Scientist: The target is a DNA-directed DNA polymerase from Pseudomonadota, possibly a single domain of it: MERIAVIDFETTGMSPGQNCRATEIAVAIVEDGRIVARYQSLMNSGAYVPPFIESLTGISNAMLRTAPPAAQVMAEVAEFVGSTPLVAHNASFDQKFWDAELALIKRQRVQNFACSMLLARRLLPQAPNHKLGTLNSWAQLPNTGKAHRAMADTEMAANLMLFMAELLRQRHGIPTISHQLLCSLQKVPAAKIAEALSRARGSR

The starting minibinder is: DDDDEEDVEEFVNFLGRHVDGVRPIKTENYYFVQAPLPGEKVVFLSFRKGSKKKKQFKYEIVPKEDAEEYIEETEKQ

The predicted pose of the binder on its target:
């Protein structure tokens, strides 16, 4: 599989357009069949964390007051990721925050995003559902202990990508798995996925 | 209507990042998304049907035993 950056944000809420901000970022770089590098940080934007978000994430306003400034964290993670193609589980959520946080430091994303959830819906239709925790249990993915919440989810999504890459190689005969292939497969209607996989196998 | 369903799905996905058991609920005038929290509590995210401008959602945390009453009282508003 091509080198990818798997990311996960924790946030104060659902959307940057509702003045929500990132509170934690985790990144895992996947290359050569394994996680090769990690970055994680809390992020202080000055934004308020509502009580229910604290209950869900375990991230409090007090914790954020001692965290690095969000602008500094985004500059560091942008350098850490570079131009590496991106993946997230339910990537439309993480893409909104990635793009919004970069825009605040006057940068733009240059790489594409793939969604491990949309890919799993196509490649793993037998799973009970396509939530990350369910897929982790169903596929018996490696459990990396009790890492920080965003990093735990990031590692689960990275291991899911490695699992699906092996499935594409072994079961579908696709030895070279580019990020571009992943982006195209996630857009294929479920009824046409077998044809798309056959086409990818026959193409160089 | 289709925009409302997209917003409900977005709420379900957001809460589902953190907990199992997230439930969408439609009433005559509202959409709700209910999720369990620690301590026998639930959170509701809700908005009134047919809002076409900035959706003004609200959230409320209630004891799990009060969830049905919360929905009924909100519908009256």
């Amino acid at each position: 599989m091509e080198r990818i950056a798997v990311i996960d944000f924790e946030t104060t809420g659902m959307s940057p357009g509702q003045n929500c901000r990132a509170t934690e970022i985790a990144v895992a770089i996947v290359e050569d069949g394994r996680i090769v590098a990690r970055y994680q940080s809390l992020m202080n934007s000055g934004a308020y964390v509502p009580p229910f978000i604290e209950s869900l994430t375990g991230i409090s306003n007090a914790m954020l007051r001692t965290a690095p400034p969000a602008a500094q964290v985004m500059a560091e993670v942008a350098e850490f990721v570079g131009s590496t193609p991106l993946v997230a589980h339910n990537a439309s959520f993480d893409q909104k925050f990635w793009d919004a946080e970069l825009a605040l430091i006057k940068r733009q994303r240059v790489q594409n995003f793939a969604c491990s959830m949309l890919l799993a819906r196509r490649l793993l239709p037998q799973a009970p559902n396509h939530k990350l925790g369910t897929l982790n249990s169903w596929a018996q993915l490696p459990n990396t202990g009790k890492a920080h919440r965003a990093m735990a989810d990031t590692e689960m999504a990275a291991n899911l990508m490695l699992f699906m890459a092996e499935l594409l190689r072994q079961r579908h005969g696709i030895p070279t798995i580019s990020h571009q292939l992943l982006c195209s497969l996630q857009k294929v209607p479920a009824a046409k996925i077998a044809e798309a996989l056959s086409r990818a196998r026959g193409s160089r | 209507d289709d925009d409302d369903e997209e917003d409900v799905e977005e709420f379900v996905n957001f809460l589902g990042r953190h907990v199992d058991g997230v439930r969408p609920i439609k009433t005559e005038n509202y959409y709700f998304v209910q999720a369990p929290l620690p301590g026998e509590k639930v959170v509701f995210l809700s908005f009134r049907k047919g809002s076409k401008k900035k959706k003004q959602f609200k959230y409320e945390i209630v004891p799990k035993e009060d969830a049905e009453e919360y929905i009924e009282e909100t519908e009256k508003q």

Colleague: Every structure and every change in binding described here is a prediction, with no measurement behind it.

Scientist: What does p.Asn13Tyr/p.Phe57Met do to the binder?

Colleague: Asn13, in helix 1, grazes the target's Asn90, and Phe57, in a loop, brushes the target's Gln18. The pair is predicted to be severely damaging, so the starting binder remains the parent sequence. No reliable bound arrangement emerges, which leaves no contacts to interpret, and neither edit can be blamed alone.

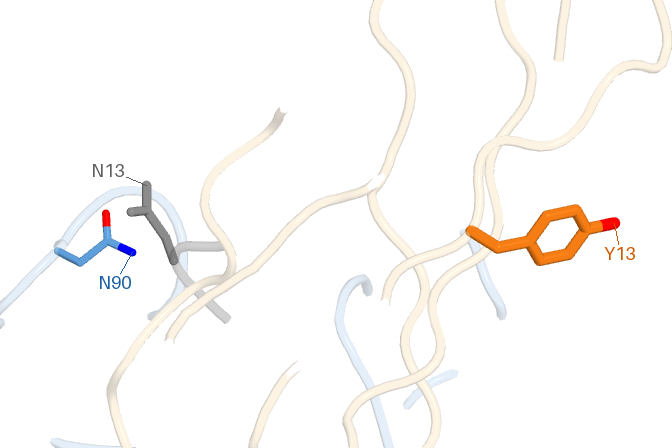
The p.Asn13Tyr edit is overlaid on the earlier pose near target Asn90, with the old side chain gray, the new one orange and the target blue. These views use one predicted model apiece and draw its polar contacts as dashes; the discussion ignores those that don't recur across predictions.

Scientist: How about p.Val43Asp?

Colleague: Val43, on strand 3, rests against the target's Phe52. This design is inferior by the score and is dropped. Aspartate makes no lasting contact, and binder Leu37 loses target Leu56, although binder Phe11 and Leu15 gain hydrophobic contacts. A charged group probably suits the aromatic surface poorly.

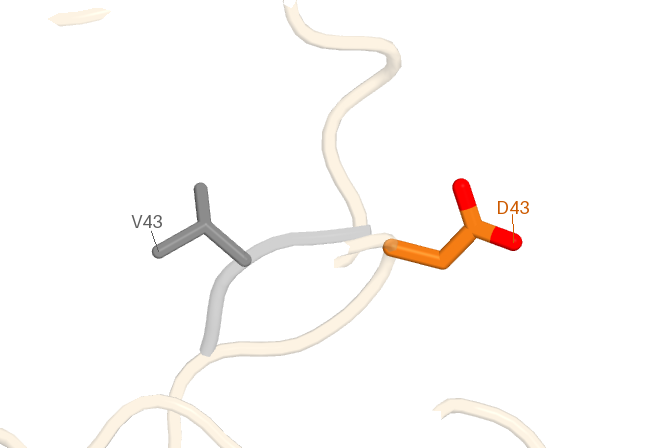
The p.Val43Asp edit is shown with the old binder laid onto the new pose and no target residue near enough to draw.

Scientist: What happens with p.Asp7Phe/p.Phe57Tyr?

Colleague: Asp7, in helix 1, has no steady partner, while Phe57 has its faint contact with target Gln18. The design is expected to be a stronger binder and becomes the parent sequence. Phe7 lies against target Met14, while Tyr57 holds no steady contact. Binder Leu15 and Ile61 also pick up target Phe52 and Pro51, respectively. Covering the methionine is a plausible benefit, but the edits come together, so neither earns the credit alone.

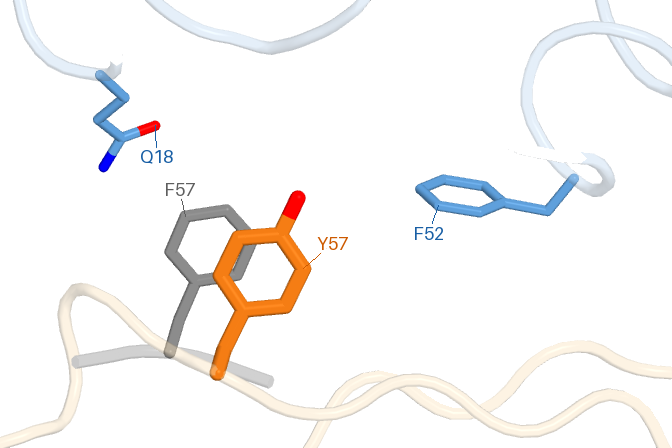
The p.Phe57Tyr edit appears with target Gln18 and Phe52.

Scientist: And p.Arg17Pro?

Colleague: From helix 1, Arg17 forms salt bridges with the target's Asp8 and Asp94, hydrogen-bonds to its Phe9 backbone and leans on its Phe93. The edit is predicted to be damaging and is not kept. Proline only skims target Asp153, and the binder's Glu10 and Leu15 lose packing too. Lost side-chain contacts and proline's tendency to disrupt helices may both contribute.

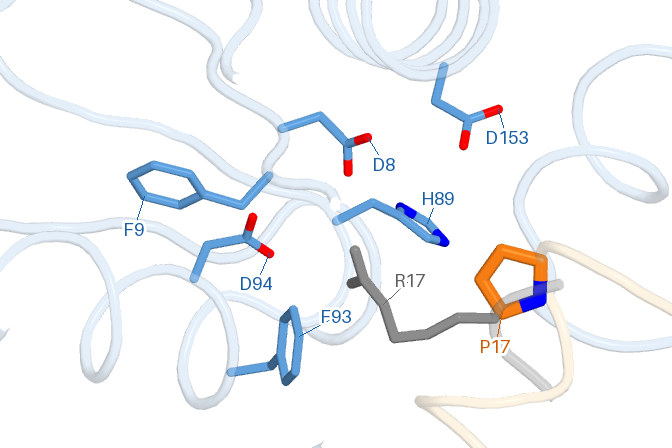
The p.Arg17Pro edit is drawn among target Asp8, Phe9, His89, Phe93, Asp94 and Asp153.

Scientist: What comes of p.Asp20Trp?

Colleague: Asp20 sits in a loop, just reaching target Lys131. A weaker binder is expected, and the parent sequence stands. Tryptophan settles against target Thr134, and backbone hydrogen bonds link binder His18 to target His148 and binder Lys55 to target Gln18. These added contacts do not explain the decline.

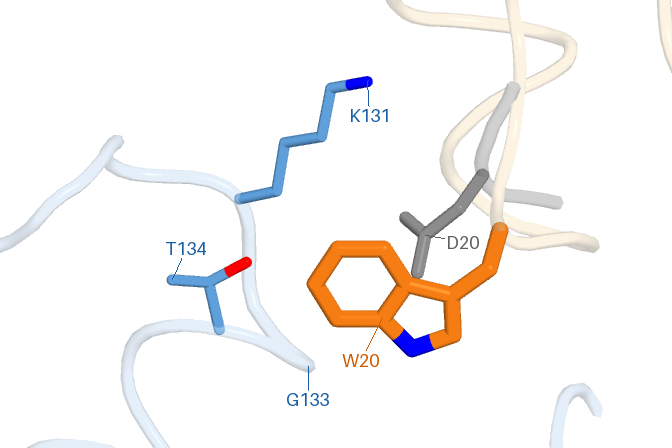
Target Lys131, Gly133 and Thr134 are shown beside the p.Asp20Trp edit.

Scientist: What about removing a hydroxyl with p.Tyr59Phe?

Colleague: Tyr59, on strand 4, spans the target's Pro50, Pro51 and Phe52. By the score this design is inferior, so tyrosine stays. The new ring retains only Phe52, and binder Leu45 loses its contact with that same target residue. The hydroxyl may help position the ring over the prolines.

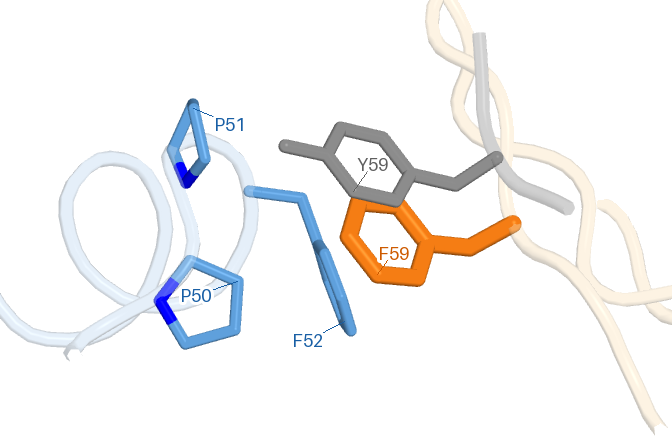
The p.Tyr59Phe edit is shown with target Pro50, Pro51 and Phe52.

Scientist: How does p.His18Tyr fare?

Colleague: His18, in helix 1, touches target Leu56. The edit is predicted to be tolerated, with no clear gain, and is not carried forward. Tyrosine contacts the target's Leu56 and Thr57 and hydrogen-bonds to its Glu10. The cost of taking those polar groups out of water may offset the new interactions.

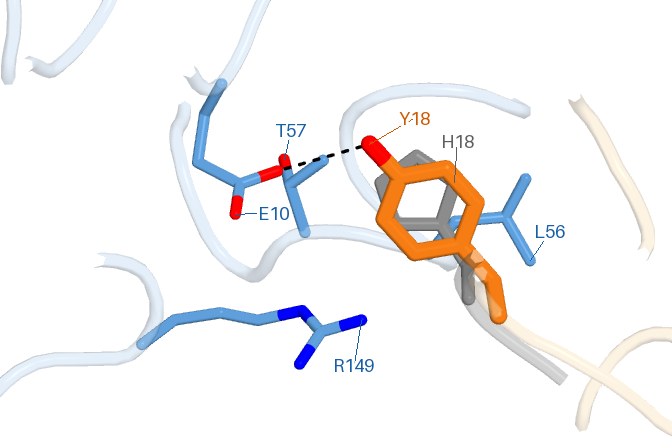
The p.His18Tyr edit appears with target Glu10, Leu56, Thr57 and Arg149.

Scientist: And the pair p.Leu37His/p.Gln77Leu?

Colleague: Leu37, on strand 2, lies against target Ser55 and Leu56, whereas Gln77, at the binder's end, has no stable contact. This design is far inferior by the score, and both edits are discarded. His37 only grazes target Phe52 and Ser55, Leu77 remains unengaged, and binder Ile61 loses target Pro51. A polar ring on this largely hydrophobic patch is the likelier cause, though the pair does not isolate it.

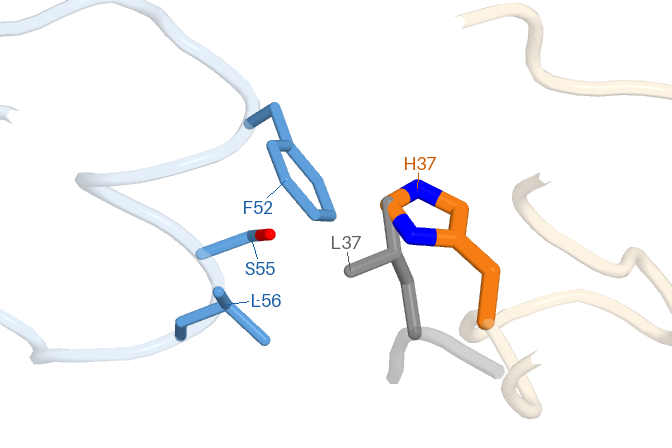
The p.Leu37His edit is drawn beside target Phe52, Ser55 and Leu56.

Scientist: What does p.His18Leu give?

Colleague: This again replaces the helix histidine resting on target Leu56. It is predicted to be advantageous and joins the parent sequence. Leucine meets target Leu56 and Thr57, and binder Leu37 gains target Phe52. Since tyrosine also reaches Thr57 without benefit, leucine's smaller, wholly nonpolar side chain probably matters more than that contact.

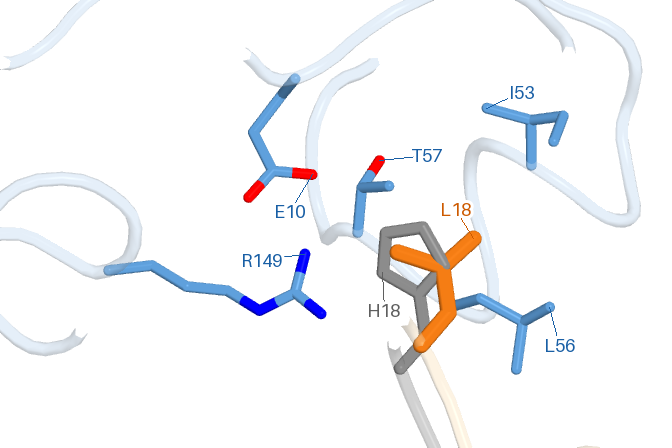
Target Glu10, Ile53, Leu56, Thr57 and Arg149 are shown around the p.His18Leu edit.

Scientist: How about p.Phe11Ile?

Colleague: Phe11, in helix 1, sits against target Met14. The design is superior by the score and becomes the parent sequence. Isoleucine keeps that contact, while the binder's Glu10 loses its own with the methionine. A more compact side chain may fit better, but the contacts alone do not account for the gain.

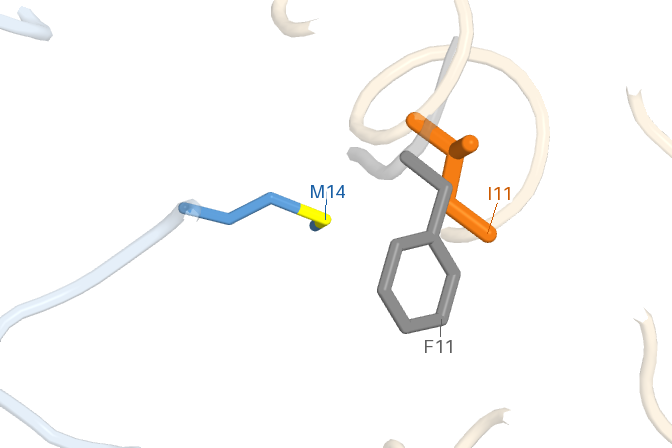
The p.Phe11Ile edit is shown next to target Met14.

Scientist: What happens with p.Phe14Trp?

Colleague: Phe14, also in helix 1, nestles among the target's Gly13, Met14, Ile53 and Phe93. Predicted binding is essentially unchanged, so phenylalanine remains. Tryptophan keeps those partners and adds target Phe52, which binder Leu15 gives up. The site seems to accept either aromatic, with one contact traded for another.

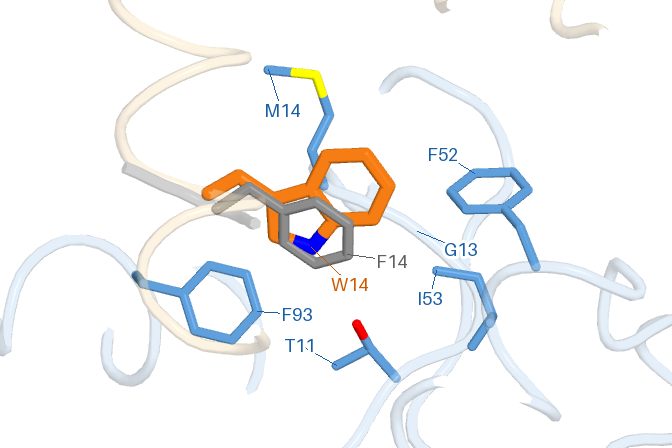
The p.Phe14Trp edit is drawn among target Thr11, Gly13, Met14, Phe52, Ile53 and Phe93.

Scientist: And p.Leu37Trp?

Colleague: In the parent sequence, this strand 2 leucine covers target Phe52 and Leu56. The design is expected to be a much weaker binder and is set aside. Tryptophan touches both, plus target Ser55, and binder Glu10 gains packing with target Met14 and a salt bridge with target Lys96. However, binder Leu15 and Val43 lose target Phe52, and binder Val19 loses target Leu56. The bulky ring probably crowds its neighbours off the target helix.

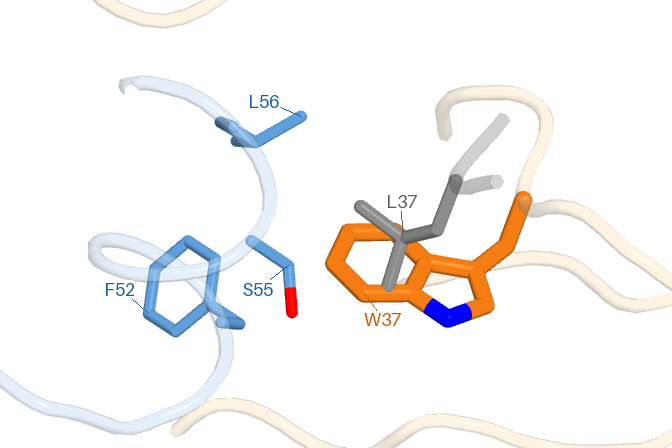
The p.Leu37Trp edit appears with target Phe52, Ser55 and Leu56.

Scientist: What is the effect of p.Ile11Val?

Colleague: Ile11 contacts target Met14 from helix 1. Shortening it is predicted to be tolerated but brings no advantage, so isoleucine stays. Valine still reaches the methionine, suggesting that either compact branched side chain is enough.

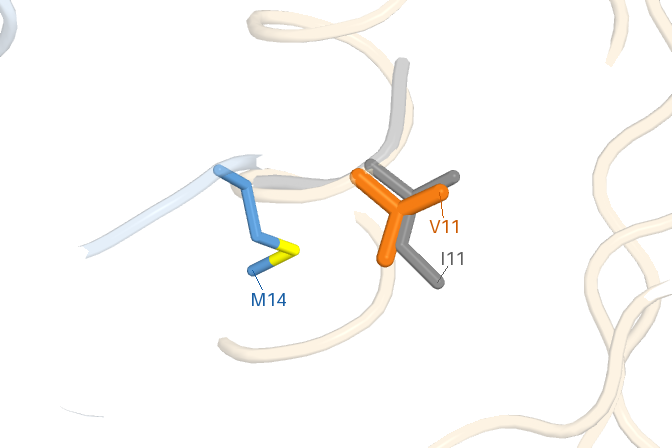
Target Met14 is shown beside the p.Ile11Val edit.

Scientist: How does p.Val43Phe compare?

Colleague: Val43 still meets target Phe52 from strand 3. The edit is predicted to be highly damaging, and valine is retained. Phenylalanine keeps that contact, but binder Leu45 loses target Phe52, binder Ile61 loses target Pro51, and the backbone hydrogen bond between binder Lys55 and target Gln18 disappears. Taken with the aspartate result, this suggests the position needs to be both small and nonpolar.

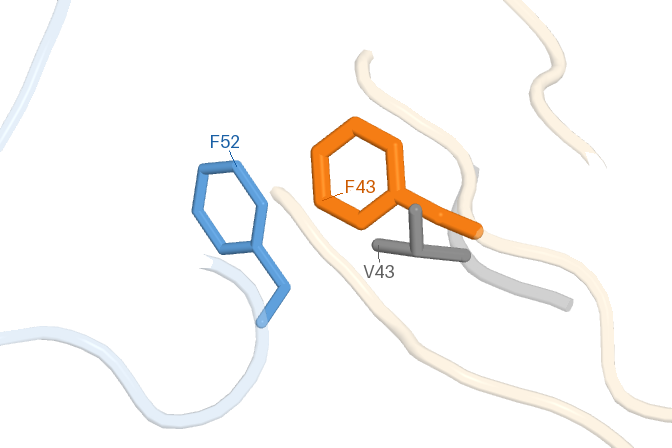
The p.Val43Phe edit is drawn with target Phe52.

Scientist: What about p.Arg17Leu?

Colleague: This removes the helix arginine that engages target Asp8, Asp94, Phe9 and Phe93. The design is about level by the score, so the parent sequence keeps arginine. Leucine rests on target Asn90 and Phe93, and binder Glu10 regains target Met14. Nonpolar packing can apparently stand in for the salt bridges, so proline's penalty more likely reflects a disturbed helix or lost packing than lost charge.

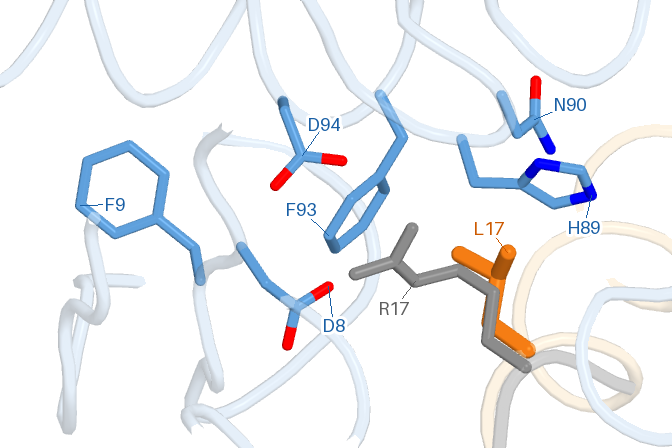
The p.Arg17Leu edit is shown among target Asp8, Phe9, His89, Asn90, Phe93 and Asp94.

Scientist: Which design comes out best overall?

Colleague: The one carrying p.Asp7Phe/p.Phe11Ile/p.His18Leu/p.Phe57Tyr. It is far superior to the start by the score, and its interface is predicted with confidence. Its sequence is: DDDDEEFVEEIVNFLGRLVDGVRPIKTENYYFVQAPLPGEKVVFLSFRKGSKKKKQYKYEIVPKEDAEEYIEETEKQ

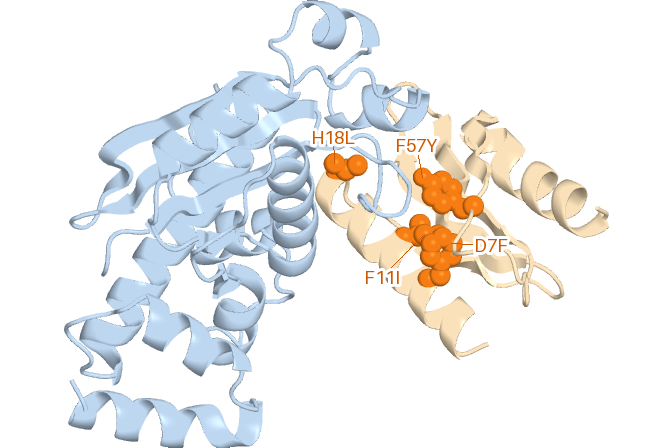
The whole final complex is shown with the target pale blue, the binder pale orange and the side chains that differ from the start as orange spheres.

Scientist: So what does this target want from a binder?

Colleague: The predictions favor closely fitted hydrophobic side chains. On the binder's helix 1, Phe7 and a compact isoleucine or valine at position 11 cover target Met14, while an aromatic at position 14 reaches target Ile53 and Phe93. Binder position 17 takes either arginine, which pairs with target Asp8 and Asp94, or leucine, and both touch target Phe93.

Around the target's Phe52 and Leu56, the favored arrangement uses binder Leu15, Leu18, Val19, Leu37, Val43 and Leu45, with binder Tyr59 and Ile61 extending the cover to the neighbouring target prolines.

The predictions argue against proline at binder position 17, tryptophan at 20 or 37, aspartate or a bulky ring at 43, removing the hydroxyl at 59, and probably a polar residue at 37. They favor side chains that preserve their neighbours' packing over those that simply touch more of the target.